Scientist: The target is a ClbS/DfsB family four-helix bundle protein from a Chloroflexia bacterium.

Target sequence: MSDTPDQPRDKADLLARIDAAHAELDAAIIGIPADQLGSLRDAEGWSVADHLAHLTAWERSMLALFSGRPRHEGLGIDRETYEAGDINAINAAVRATSAGQSADAVIAAFERTHADLMARVTTMSDDDLRQPYAHFLPDEPGSGFGNDSGDPILWRLCGNTADHFAEHCADLLAMRPA

Starting minibinder: MRLSPYQKDELRAAAYLLRRYRRLERAARRLREAGEEDLARAAERRADMFMRLIIEDHAGDWSLDEFLELLRRFER

Predicted complex (target, then binder):
């Protein structure tokens, strides 16, 4: 792993990375029998549905940001939990929000949310995506995401989409039956 | 035809879903040609999910046929 993250150059590069990562995620899901999408679990106890619900929440947090709303609203968790800044606690709270949902419903929600985010990104210019976090949420205190060093939102968006998809895709591929 | 900003956002999301549907439909055909029947059926089920999402997202301002036709044009 390099010390300097490989960041997208512009919107077109980001969209190409997302498309490629999404296609790999499609292939990973297709490779898991439909009746196991909610029951097959990885070493950490996560099902396929748990992985996709996690991706969904973080994409909803980006939709919230682009709408000028606090990210915790997109994540579906309490402001206090988000603002405490413990990523493990945040992710545990996020995982709890999908409890009791069928795997089919979770997977559908993932694809609907991703389509909504792509529709929003489609309307944004390269100049929009070069703006820093504070341009979108100037007043949000946060778990290290609020007052960054001026990095373009494009990088954070890539981290919450293409990079995040690739990370969890690897988890899904590892849990496929032989 | 004149579209509101809201209607344009709906069509953008549906157009994205349609592109995913078409990709999976092509993948299913390739898998079937390769003799991968179980994987082909899995890809078809996933493509069907994308089509259901498109249908569920159609605006109440359009018939389903009108929505799908507008979506095909808007996708370009």
């Amino acid at each position: 792993m390099s010390d300097t993250p490989d960041q997208p150059r512009d919107k077109a590069d980001l969209l190409a990375r997302i498309d490629a990562a999404h296609a790999e995620l499609d292939a990973a899901i297709i490779g898991i029998p439909a009746d196991q999408l909610g029951s097959l679990r990885d070493a950490e106890g996560w099902s396929v549905a748990d992985h996709l619900a996690h991706l969904t929440a973080w994409e909803r947090s980006m939709l919230a940001l682009f709408s000028g709303r606090p990210r915790h609203e997109g994540l579906g968790i309490d402001r206090e939990t988000y603002e405490a800044g413990d990523i493990n606690a945040i992710n545990a709270a996020v995982r709890a929000t999908s409890a009791g949902q069928s795997a089919d419903a979770v997977i559908a929600a993932f694809e609907r949310t991703h389509a909504d985010l792509m529709a929003r990104v489609t309307t944004m210019s390269d100049d929009d995506l070069r703006q820093p976090y504070a341009h979108f949420l100037p007043d949000e205190p946060g778990s290290g995401f609020g007052n960054d060093s001026g990095d373009p939102i494009l990088w954070r968006l890539c981290g919450n989409t293409a990079d995040h998809f690739a990370e969890h895709c690897a988890d899904l591929l590892a849990m496929r039956p032989a | 035809m004149r579209l509101s900003p809201y209607q344009k956002d709906e069509l953008r999301a549906a157009a994205y879903l349609l592109r995913r549907y078409r990709r999976l439909e092509r993948a299913a055909r390739r898998l079937r040609e390769a003799g991968e029947e179980d994987l082909a059926r899995a890809a078809e089920r996933r493509a069907d999910m994308f089509m259901r999402l498109i249908i569920e997202d159609h605006a109440g301002d359009w018939s389903l046929d009108e929505f799908l036709e507008l979506l095909r044009r808007f996708e370009r």

Colleague: However plausible they seem, all the structures and binding effects here are predicted, not measured.

Scientist: What does mutating the binder's leucine 24 to methionine do?

Colleague: Predicted affinity increases, and this becomes the working design. Like leucine, Met24 in the first helix rests against the target's Asp26, while binder Leu39 eases away from target Ile30. The flexible methionine may fit better, but the contacts show no clear cause.

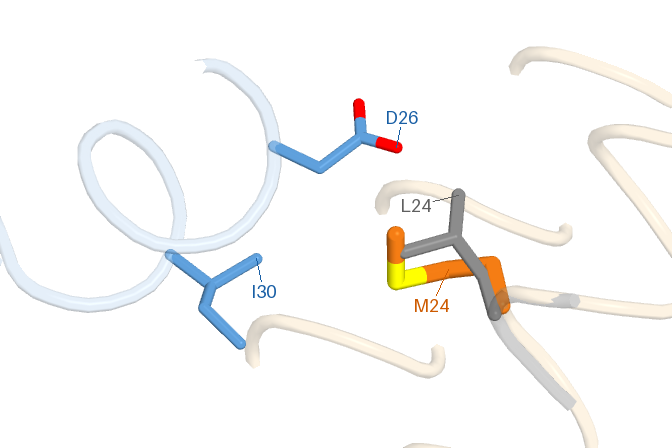
Leucine 24 to methionine near Asp26 and Ile30, with the old side chain gray, the new one orange and target residues blue. Here and below, any dashes link polar atoms that lie close in one sampled model; the description keeps to bonds found in a majority of the models.

Scientist: And arginine 20 to alanine with phenylalanine 50 to asparagine?

Colleague: The pair ranks lower, so neither is kept. Ala20 gives up arginine's hydrogen bond to the target's His22 and salt bridge to Asp26. In the second helix, Asn50 only grazes target Glu111, which phenylalanine lay against. Either loss could be responsible.

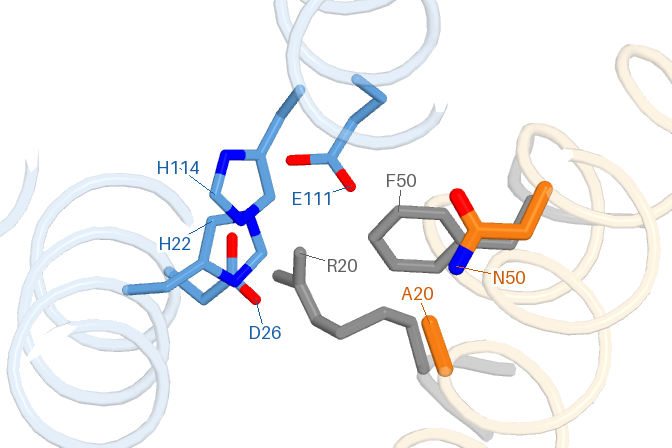
Arginine 20 to alanine and phenylalanine 50 to asparagine, with target His22, Asp26, Glu111 and His114.

Scientist: How about leucine 39 to glutamine?

Colleague: Predicted affinity is essentially unchanged, and leucine stays. Both side chains merely brush the target's Ile30, so this edge position seems to tolerate polarity.

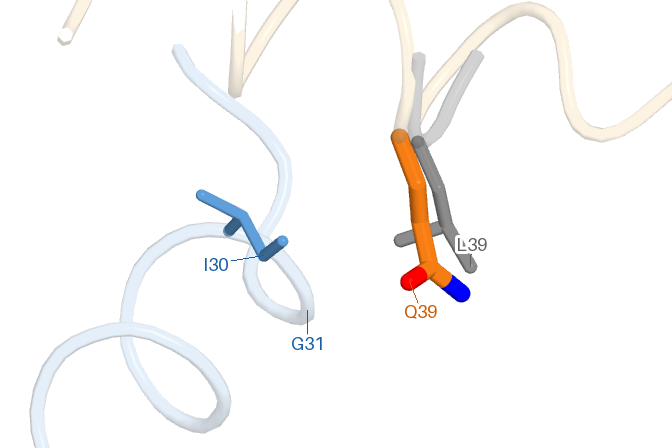
Leucine 39 to glutamine near target Ile30 and Gly31.

Scientist: What about alanine 42 to proline with methionine 49 to phenylalanine?

Colleague: That is expected to hurt, and both are dropped. Pro42 still meets the target's Ile30, and Phe49 still covers Ile107, Ala108 and Glu111. Proline may strain the second helix, or the rigid ring may fit poorly; this step cannot separate them.

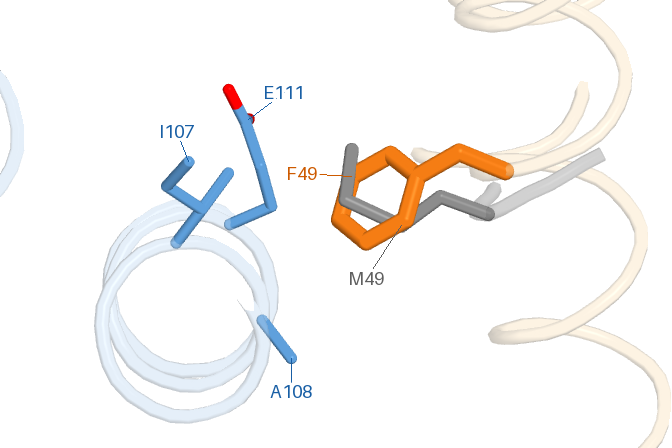
Methionine 49 to phenylalanine beside target Ile107, Ala108 and Glu111.

Scientist: Alanine 13 to phenylalanine, together with leucine 53 to isoleucine?

Colleague: The variant ranks far lower and is discarded. In the working design, Ala13 sits against the target's Ala115 and Leu53 against Glu111. The variant has no reliable placement on the target, so crowding by the ring is only a guess.

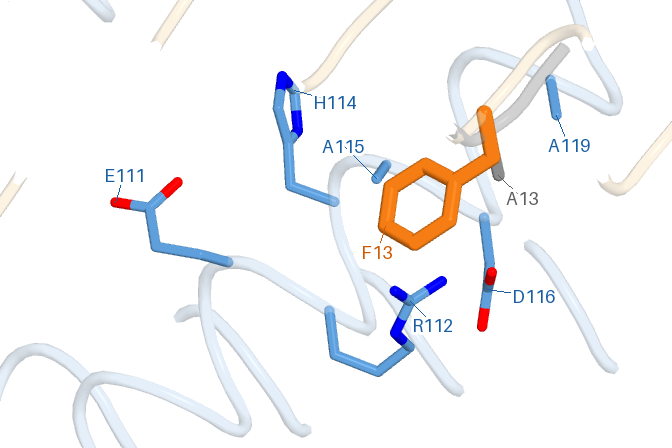
Alanine 13 to phenylalanine, overlaid on the earlier design's pose, near target Ala115 and its neighbors.

Scientist: What happens with arginine 23 to tyrosine and alanine 42 to valine?

Colleague: Predicted affinity decreases sharply, so we keep neither. Tyr23 loses the salt bridge to the target's Asp19, while Val42 stays against Ile30. Binder Met24 shifts from target Asp26 to Ile30, and binder Leu53 leaves target Glu111. Either larger shape might disturb how the helices sit.

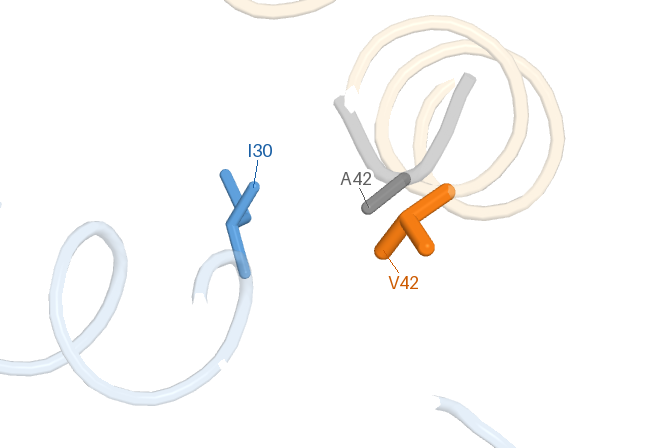
Alanine 42 to valine beside target Ile30.

Scientist: And arginine 23 to serine with arginine 45 to glutamine?

Colleague: It ranks about level, leaving the working design as it is. Ser23 also loses the bridge to the target's Asp19, and Gln45, like arginine, just skims Ala34. That bridge looks dispensable here, so its loss probably doesn't explain the previous step.

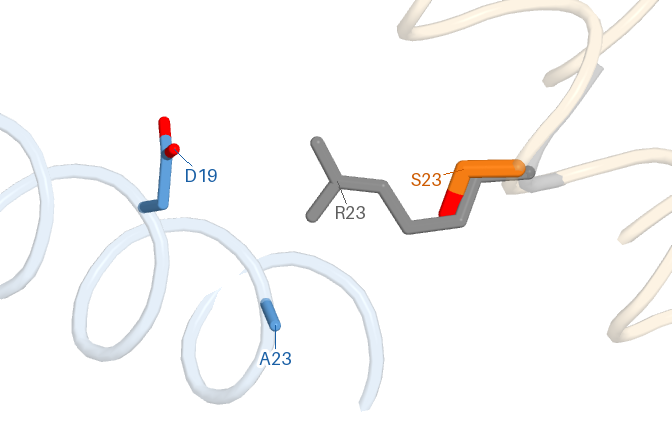
Arginine 23 to serine near target Asp19 and Ala23.

Scientist: What does leucine 53 to glutamine do?

Colleague: It is predicted to bind much more weakly, and leucine remains. Gln53 trades packing against the target's Glu111 for contact with Arg112 and hydrogen bonds to the backbone of Ala108 and Arg112. Those bonds apparently cannot replace a nonpolar fit, perhaps because burying an amide means stripping away its water.

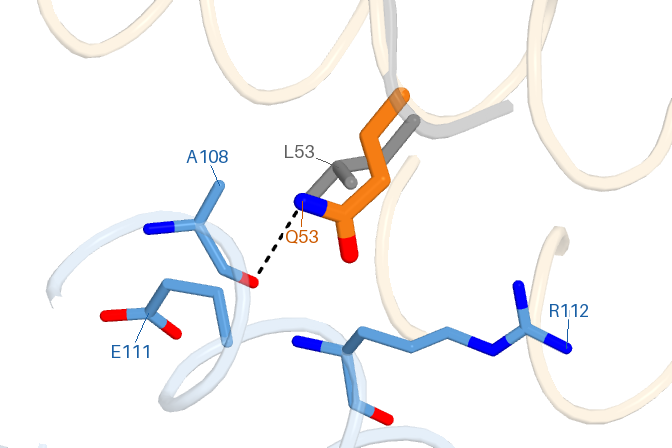
Leucine 53 to glutamine with target Ala108, Glu111 and Arg112.

Scientist: How do arginine 46 to valine and aspartate 57 to glutamine fare?

Colleague: They are expected to hurt badly and are set aside. Arg46 forms salt bridges with the target's Asp26 and Glu111 and lies along Ile29 and Ile30, while Asp57 pairs with Arg112. The variant's pose is too uncertain to read. Losing these charges is a likely cause, though their separate shares are unknown.

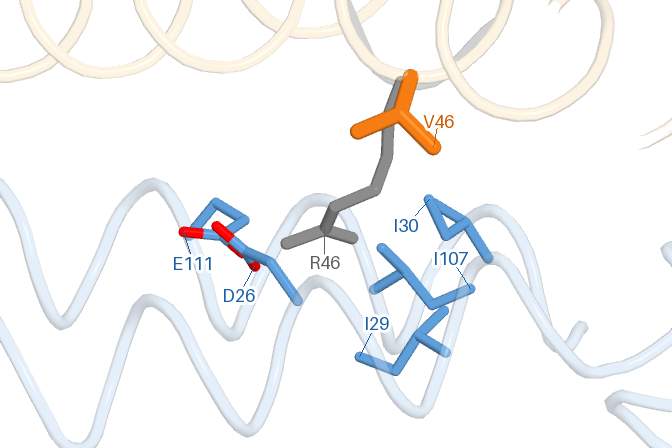
Arginine 46 to valine amid target Asp26, Ile29, Ile30, Ile107 and Glu111.

Scientist: Tyrosine 16 to histidine, plus arginine 23 to isoleucine?

Colleague: Predicted affinity holds steady, and neither is adopted. His16 stays against the target's Ala115 and Met118 but loses tyrosine's hydrogen bonds to His22 and His114, along with the packing on His114. Ile23 gives up target Asp19. A new salt bridge from binder Arg45 to target Asp104 may compensate, or the lost contacts may matter little.

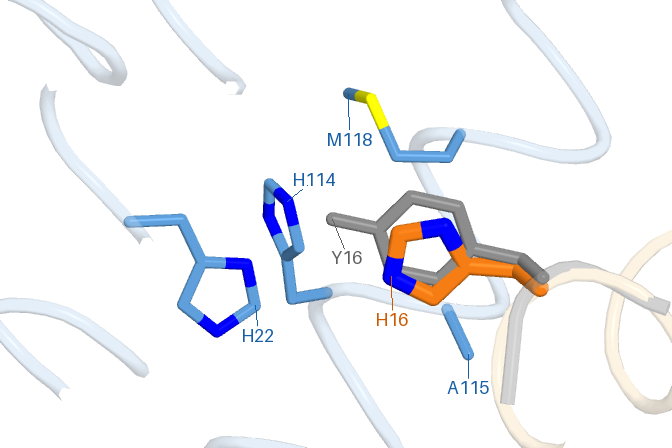
Tyrosine 16 to histidine with target His22, His114, Ala115 and Met118.

Scientist: And aspartate 9 to methionine with tyrosine 16 to phenylalanine?

Colleague: This ranks higher, and both join Met24 in the working design. Where aspartate hardly reached the target's Ala119, Met9 lies against Ala119 and Arg120. Phe16 loses the hydroxyl's hydrogen bonds but keeps the ring against target His114, Ala115 and Met118. Binder Arg23 now engages target His22 and Ala23, and takes over the Asp26 salt bridge from binder Arg20. Better nonpolar coverage may explain the gain, but neither mutation can be credited alone.

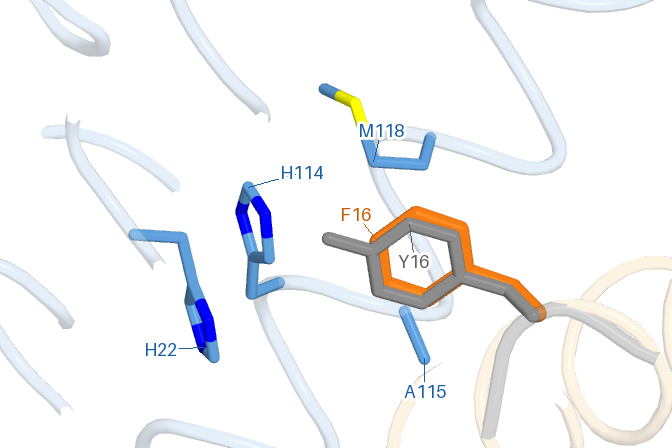
Tyrosine 16 to phenylalanine with target His22, His114, Ala115 and Met118.

Scientist: What about leucine 17 to tyrosine?

Colleague: Predicted affinity decreases steeply, so leucine stays. Tyr17 keeps the contact with the target's Ala115 and adds Arg112. However, binder Leu53 slides from target Glu111 to Arg112, and binder Met49 leaves target Ala108. The ring seems to displace the neighboring helix's contacts.

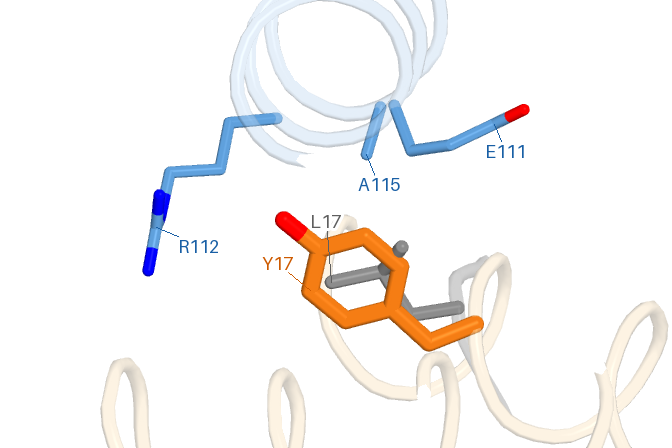
Leucine 17 to tyrosine near target Glu111, Arg112 and Ala115.

Scientist: And alanine 42 to tryptophan?

Colleague: It ranks much lower and is not kept. Trp42 touches the target's Ile29 as well as Ile30, but binder Arg23 loses target His22, Ala23 and Asp26. Space here appears tight, consistent with the setbacks in the steps containing proline and valine.

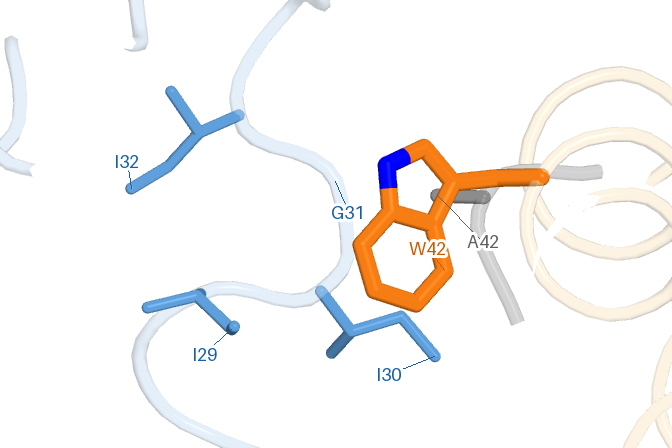
Alanine 42 to tryptophan beside target Ile29, Ile30, Gly31 and Ile32.

Scientist: What does the binder's arginine 19 to lysine change?

Colleague: Predicted affinity barely moves, and arginine stays. The charge is preserved, and neither side chain makes lasting contact with the target.

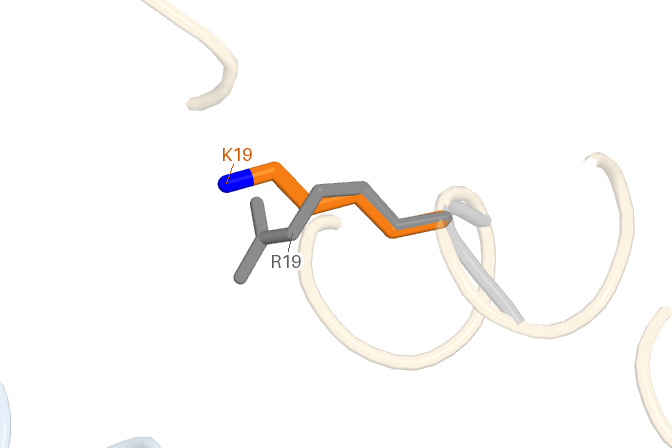
Arginine 19 to lysine, with no target residue close enough to draw.

Scientist: How about methionine 49 to leucine?

Colleague: The two rank about equally, so methionine remains. Leu49 keeps the target's Ala108 but no longer reaches Ile107 or Glu111. A shorter nonpolar side chain seems sufficient.

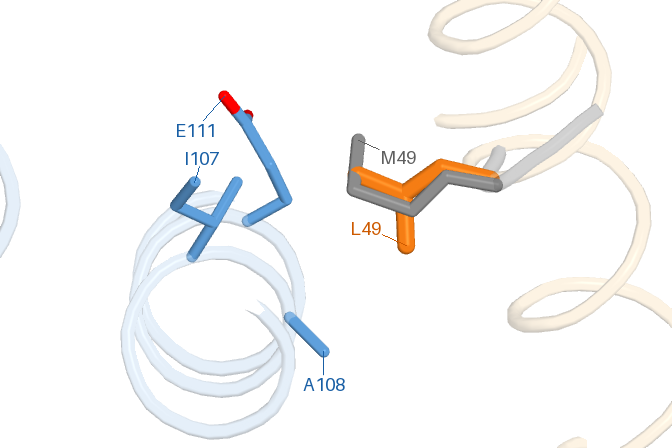
Methionine 49 to leucine with target Ile107, Ala108 and Glu111.

Scientist: Leucine 17 to tyrosine again, with alanine 27 to leucine?

Colleague: The pair is predicted to bind far more weakly and is dropped. Tyr17 again reaches the target's Arg112, with the same shifts at binder Met49 and Leu53. Leu27 only grazes target Ile30, where alanine made no lasting contact. Tyrosine alone already costs heavily, so it is the likely cause.

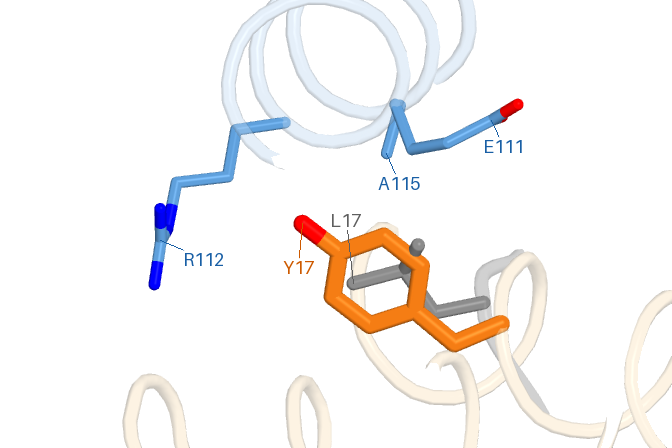
Leucine 17 to tyrosine, in the double mutant, near target Glu111, Arg112 and Ala115.

Scientist: And arginine 73 to glutamate?

Colleague: The ranking is much the same, and arginine is retained. Neither residue engages the target from this spot in the third helix, which probably explains why reversing the charge matters so little.

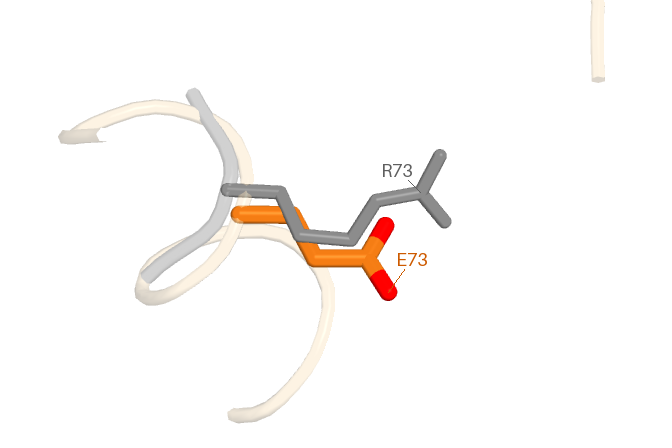
Arginine 73 to glutamate, with no target residue close enough to draw.

Scientist: Which design comes out best?

Colleague: The one combining aspartate 9 to methionine, tyrosine 16 to phenylalanine and leucine 24 to methionine. It ranks higher than the start, and its interface is predicted with confidence.

Final sequence: MRLSPYQKMELRAAAFLLRRYRRMERAARRLREAGEEDLARAAERRADMFMRLIIEDHAGDWSLDEFLELLRRFER

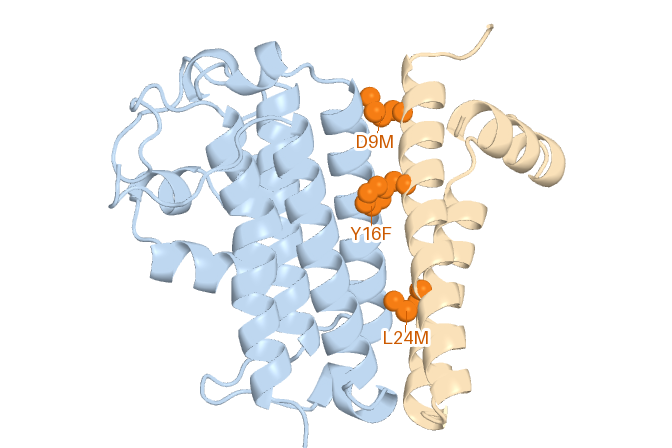
The final complex, with the target pale blue, the binder pale orange and the side chains that differ from the start as orange spheres.

Scientist: So what does this target want from a binder?

Colleague: The predictions favor two helices with snug nonpolar side chains. In the first, Met9, Ala13, Phe16 and Leu17 cover the target's stretch from His114 to Arg120, and Met24 meets Asp26. In the second, little Ala42 sits against target Ile30, while Met49, Phe50 and Leu53 cover the patch around Ala108 and Glu111. Leucine also serves at binder position 49.

They also favor keeping complementary charges: binder Arg20 by target Asp19 and His22, binder Arg46 between target Asp26 and Glu111, and binder Asp57 by target Arg112. That evidence comes from paired mutations, so it is less certain. Binder positions 19, 39 and 73 tolerate the changes tried.

Avoid large rings at binder positions 17 and 42, glutamine at 53 and, more tentatively, bulk at 13. Extra contacts or hydrogen bonds are not expected to help when they disturb the existing fit.